Q: What surface does this nanobody cover on its target, a DUF1877 domain-containing protein from Mycobacteriales?

Target: MGIRYYAYPLHAADVPLAEGDPRQFVSADPLADAWGLDPGRPKPRMLYLDKAWRPLQLLFAEAATGEDPPISAQLVAGRVWQSGQGWWEPHISVLPPEQVAAIARDIVRFGPVDQATAERIDRLGPSADYVNDYLVRAQEFTAEIARDGLGLVYMIG

Starting binder: ELQLVESGGGLVQAGGSLTVSCAASGFTFSIDVMGWSRQAPGKERELVAAIDKYGSTYYADTVKGRFTISRDNAKNTLYLQMNSLKPEDTAMYYCAATVLLSPSSPGSSKQYWGQGTQVTVSG

Backbone model:
Amino acid sequence: MGIRYYAYPLHAADVPLAEGDPRQFVSADPLADAWGLDPGRPKPRMLYLDKAWRPLQLLFAEAATGEDPPISAQLVAGRVWQSGQGWWEPHISVLPPEQVAAIARDIVRFGPVDQATAERIDRLGPSADYVNDYLVRAQEFTAEIARDGLGLVYMIG
Amino acid sequence: ELQLVESGGGLVQAGGSLTVSCAASGFTFSIDVMGWSRQAPGKERELVAAIDKYGSTYYADTVKGRFTISRDNAKNTLYLQMNSLKPEDTAMYYCAATVLLSPSSPGSSKQYWGQGTQVTVSG
């Protein structure tokens, strides 16, 4: 069982509502959306990063200037943890359109990583192909929704 | 255009095993997710199992532990090994795949479906 990343476009007019209740703007079944094979459910416009949100966090953290992470780190910011025996609580964040636009401009400077880099940023982690595939998906999605003047809501959980 | 062709369906006794296959051809981008859905008479089509290009899998609760999905990327072929078959597994089994439409539309994908292969479990 893994912790996965899902993001959905957010109209600018909805940002204040989403900041007050972000769960309203996340699908009831984001994993089904991500697989996209449910016959009774149209595949929505979304970014799915699988478990790659963690190696991407580490990649962006390595690029920090001084103590400041790059703007791109905001795309995958958050901690999801289960302390002891409790229920799992997802991380949900809203990024307004201007923040998405800033991320889209910044994220293009990353990658591709090679295998040595992929292993270094996540010690028992995925292949370079895996990290680069999801990095490219993140770059392309943020560019697309930035062009449309959209924000996004994302969930790590 | 991506084409999906299923094979390997047939009649099998309850408790038996069967493997269905799906050959993929004609695609212009790498296939992202492949999977199997099934439709029993009078029922809606349901997702049974899926596998992504990195080997992560999904199984419906009704088949978990009995069915195994696998994918041979070199042959562009998807498999479903079905063990401990029950009469309620009787259905038309459809191969499905998603492909990202293009780099300029990464947030969406197109679904492709095969014609189906019939699995009938008697007993």

A: It covers a hydrophobic patch at target W35 and L37, the loop that follows, and a helix bearing D133, Y134, R137 and E144. Numbering is sequential along each chain, rather than by an antibody scheme. Every structure and binding effect here is a computational prediction, not a measurement. Each variant changes binder residues in the reference, the best design so far.

Q: What does K53→D/G107→D do?

A: K53 forms a salt bridge with target D133, and G107 pairs backbones with target M46. Predicted affinity falls sharply. No reliable pose emerges, but aspartate may repel D133 and fit poorly in the glycine's place.

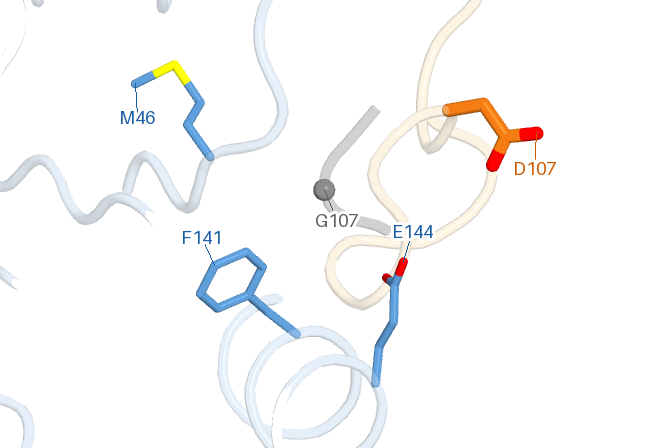
G107→D overlaid on the reference pose near target M46, F141 and E144, with old side chain gray, new orange and target blue. The close-ups each come from a single predicted structure, whose polar contacts are dashed; some don't hold up in repeat predictions, and the text doesn't count them.

Q: And A96→V/S109→D/Q111→Y?

A: A96 touches target L37, S109 touches target K43, and Q111 hydrogen-bonds to target G36's backbone. Predicted affinity decreases. Y111 keeps that bond, but D109 only grazes K43 and binder R45 leaves target P39, suggesting a poorer fit against the loop.

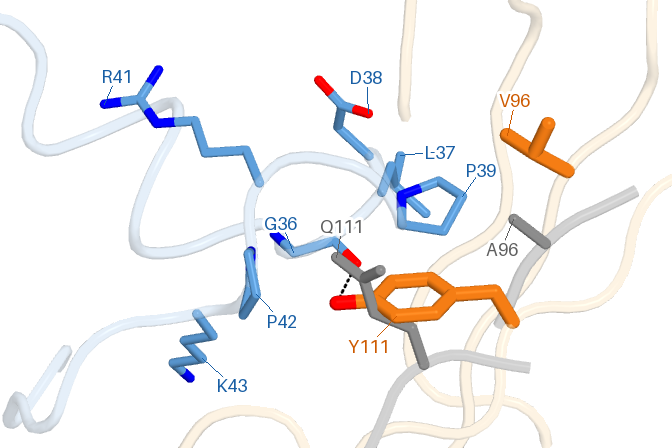
Q111→Y/A96→V beside target G36, L37 and P39.

Q: What about D52→N/S109→N/Q111→Y?

A: D52 rests on target W35, near the like-charged target D50; the other two meet the loop as before. Predicted affinity falls. N52 removes the charge conflict, but Y111, now against target P39, loses the G36 bond, which may outweigh that relief.

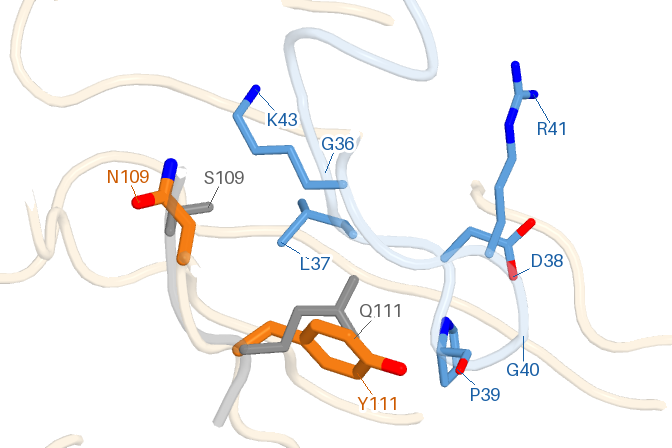
Q111→Y/S109→N near target G36, P39 and K43.

Q: How does D52→M/L100→P/L101→E fare?

A: D52 sits on target W35 and L100 on target R137, while L101 has no lasting partner. Predicted affinity rises, making this the reference. M52 contacts target A34, W35 and Y48, while P100 and E101 make no stable contact. The binder's CDR3 loop gains backbone hydrogen bonds to target E144 and R147. Removing charge beside target D50 plausibly helps, though no change is isolated.

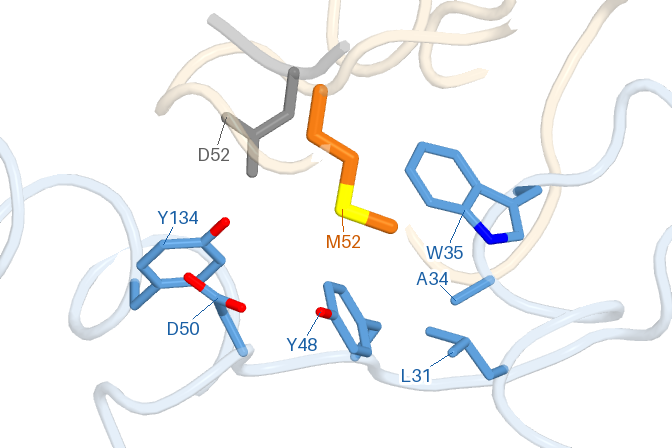
D52→M among target A34, W35, Y48 and D50.

Q: What happens with V33→I/S105→T?

A: V33 lies against target W35 and L37, and S105 brushes target E144. Predicted affinity decreases. Both keep their partners, but binder M52 loses target A34 and binder A96 loses L37. The larger isoleucine may nudge its neighbors off the patch.

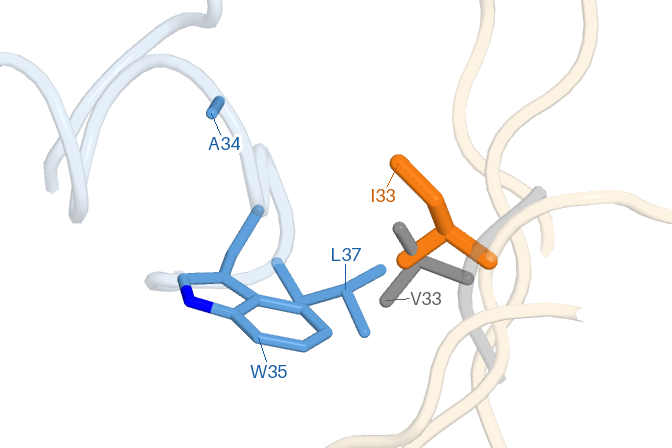
V33→I beside target A34, W35 and L37.

Q: And Y54→I/Q111→R?

A: Y54 contacts target Y130, D133 and Y134, hydrogen-bonding to D133; Q111 bonds to target G36. Predicted affinity increases, and both changes carry forward. I54 covers target D129, Y130 and D133, R111 bonds to the backbone of target G36, D38 and R41, and binder S56 gains a bond to target D50. The added bonds may more than repay the one lost.

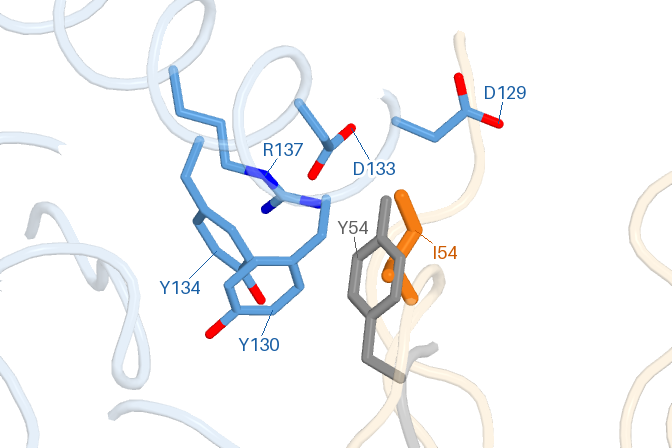
Y54→I near target D129, Y130, D133 and Y134.

Q: What does T57→V/S104→T/S108→E do?

A: T57 skims target W35, S104's backbone bonds to target R147, and S108 grazes target R45 and E144. Predicted affinity is essentially unchanged, so the reference stays. V57 and T104 preserve their contacts. E108 forms a salt bridge with target R45, perhaps offset by repulsion from E144.

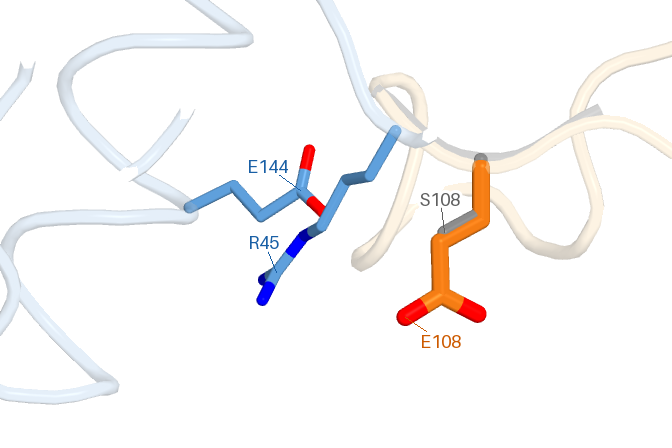
S108→E with target R45 and E144.

Q: How about T57→L/P106→K/G107→W?

A: T57 skims target W35, P106 rests on target E140 and E144, and G107's backbone bonds to target M46 and E144. There is a large decrease in predicted affinity. K106 pairs with E140 and W107 lies along the helix, but both of the glycine's bonds vanish, as do bonds to target R147 and G36. Bulk probably displaces CDR3.

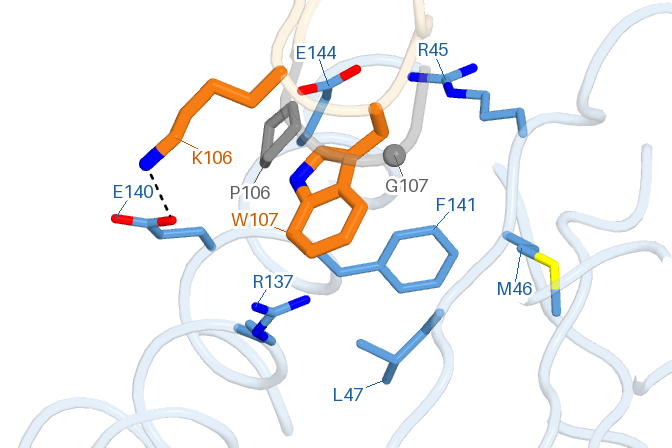
G107→W/P106→K near target M46, E140, F141 and E144.

Q: And D32→Y/V33→W/I54→F?

A: D32 forms a salt bridge with target R137, V33 sits on the hydrophobic patch, and I54 meets the helix. Predicted affinity falls steeply. The binder cannot be placed reliably; losing the bridge and crowding the patch are plausible causes.

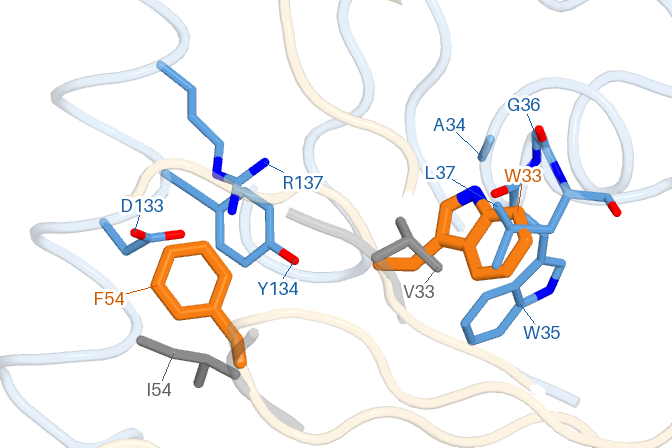
V33→W/I54→F overlaid on the reference pose near target W35, L37 and D133.

Q: What comes of M52→D/A96→L/S108→F?

A: M52 contacts target A34, W35 and Y48, A96 touches target L37, and S108 grazes target R45 and E144. Predicted affinity decreases greatly. There is no dependable pose to explain it, though aspartate may again repel target D50.

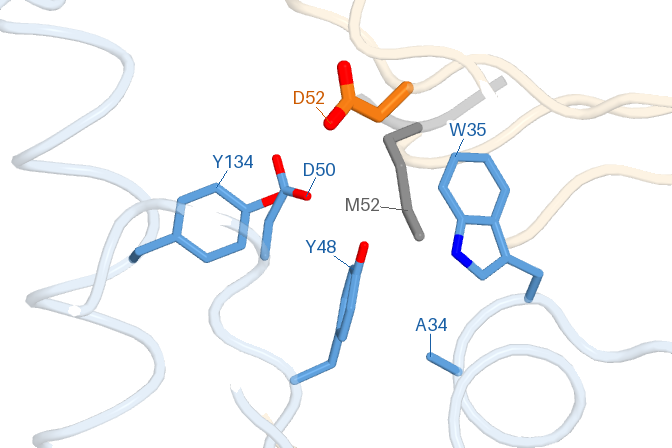
M52→D near target W35, Y48 and D50.

Q: What about M52→N/P106→S/R111→Q?

A: M52 has those same contacts, P106 rests on target E140 and E144, and R111 bonds to the target loop's backbone. Predicted affinity rises, and this becomes the reference. N52 keeps target W35 and hydrogen-bonds to target Y134. S106 touches target F141 and makes backbone bonds to target K43 and M46. Q111 bonds to the backbone of target G36, D38, G40 and R41. Replacing proline frees a backbone NH and may let CDR3 settle closer, though the three effects cannot be separated.

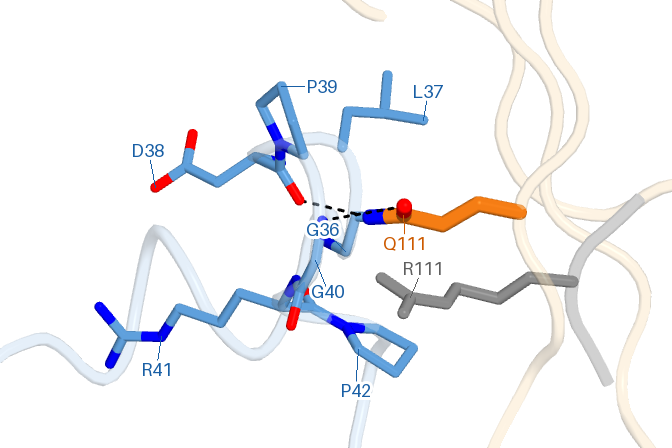
R111→Q beside target G36, D38, G40 and R41.

Q: How does Y58→F/S109→Q fare?

A: Y58 lies on target L31 and W35, and S109 pairs backbones with target K43. Predicted affinity falls. F58 keeps both partners, but Q109 and binder S105 lose their backbone bonds to K43, which may be the cost.

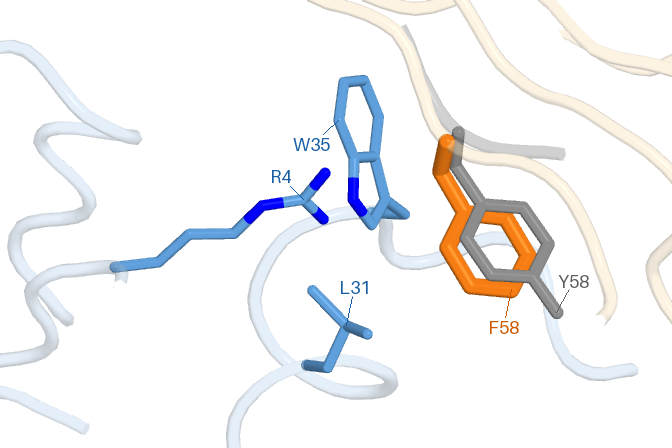
Y58→F with target R4, L31 and W35.

Q: And I54→L/S105→N?

A: I54 now contacts target Y130, D133, Y134 and R137, while S105 bonds to target K43 and R137. With this pair, predicted affinity decreases. L54 loses Y130, N105 loses the R137 bond, and binder S106 loses its K43 bond. Shape seems to matter even among similar side chains.

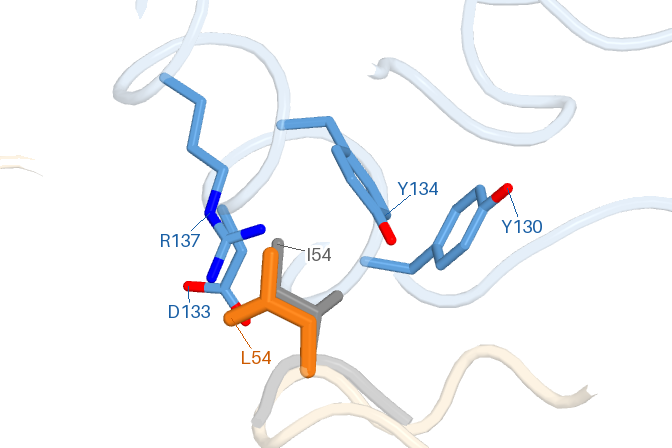
I54→L against target Y130, D133, Y134 and R137.

Q: What does A50→L/S108→G do?

A: A50 touches target W35, and S108 touches target P44. Predicted affinity falls a long way. L50 still meets W35, but binder L47 leaves target L37, G108 leaves P44, and binder S105 and S106 lose their bonds to target K43. Crowding at the patch, a looser CDR3, or both could be responsible.

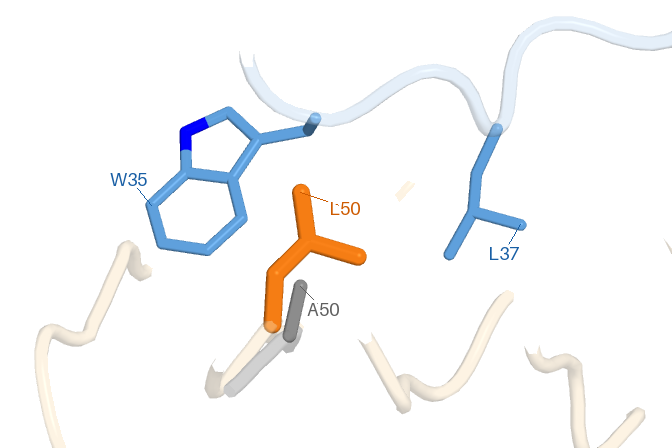
A50→L beside target W35 and L37.

Q: What happens with S56→L/Y58→F/G107→Q?

A: S56 hydrogen-bonds to target D50 and Y134, Y58 contacts target L31 and W35, and G107's backbone bonds to target K43. Predicted affinity decreases. Q107 keeps its bond and adds one to target E144, but L56 cannot make serine's bonds, F58 loses L31, and binder N52 loses W35 and Y134. The broken polar network probably outweighs the gain.

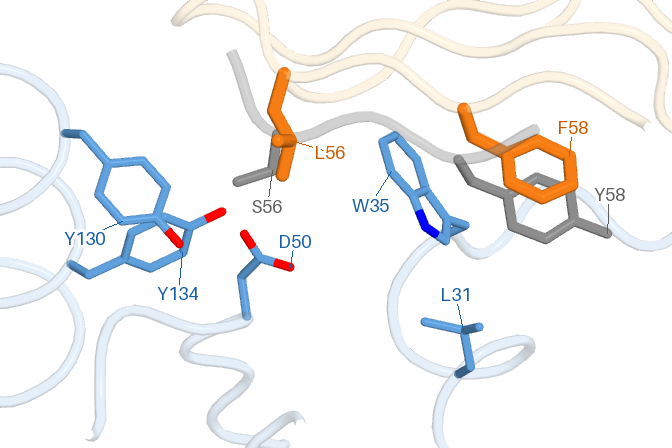
S56→L/Y58→F near target L31, W35, D50 and Y134.

Q: Which design comes out best?

A: The one carrying D52→N/Y54→I/L100→P/L101→E/P106→S, with position 111 back at glutamine. Its predicted affinity is far above the start's, and its interface is modelled with confidence.

Its sequence: ELQLVESGGGLVQAGGSLTVSCAASGFTFSIDVMGWSRQAPGKERELVAAINKIGSTYYADTVKGRFTISRDNAKNTLYLQMNSLKPEDTAMYYCAATVPESPSSSGSSKQYWGQGTQVTVSG

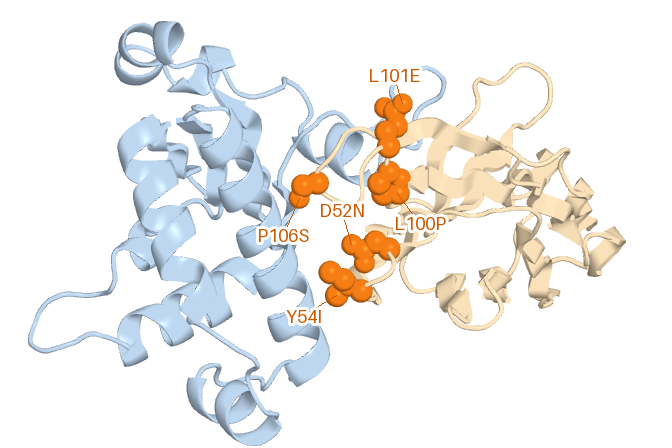
The whole final complex, target pale blue and binder pale orange, with side chains that differ from the start as orange spheres.

Q: What does this target want from a binder?

A: The changes come in groups, so preferences at single positions are inferences. The predictions favor covering target W35 and L37 with compact binder residues V33 and A50, flanked by L47, Y58 and W113. Beside target D50 and Y134, they favor neutral hydrogen-bonding side chains, binder N52 and S56. On the helix, they favor branched, hydrophobic I54 and acidic D32 facing target R137.

Along the target's loop, they favor hydrogen bonds to the backbone, made by small serines and glycine at binder positions 105 to 109 and by glutamine at 111. They disfavor acidic residues at binder 52 and 53, added bulk at 33, 50 and 107, and trading backbone hydrogen bonds for extra side-chain contact.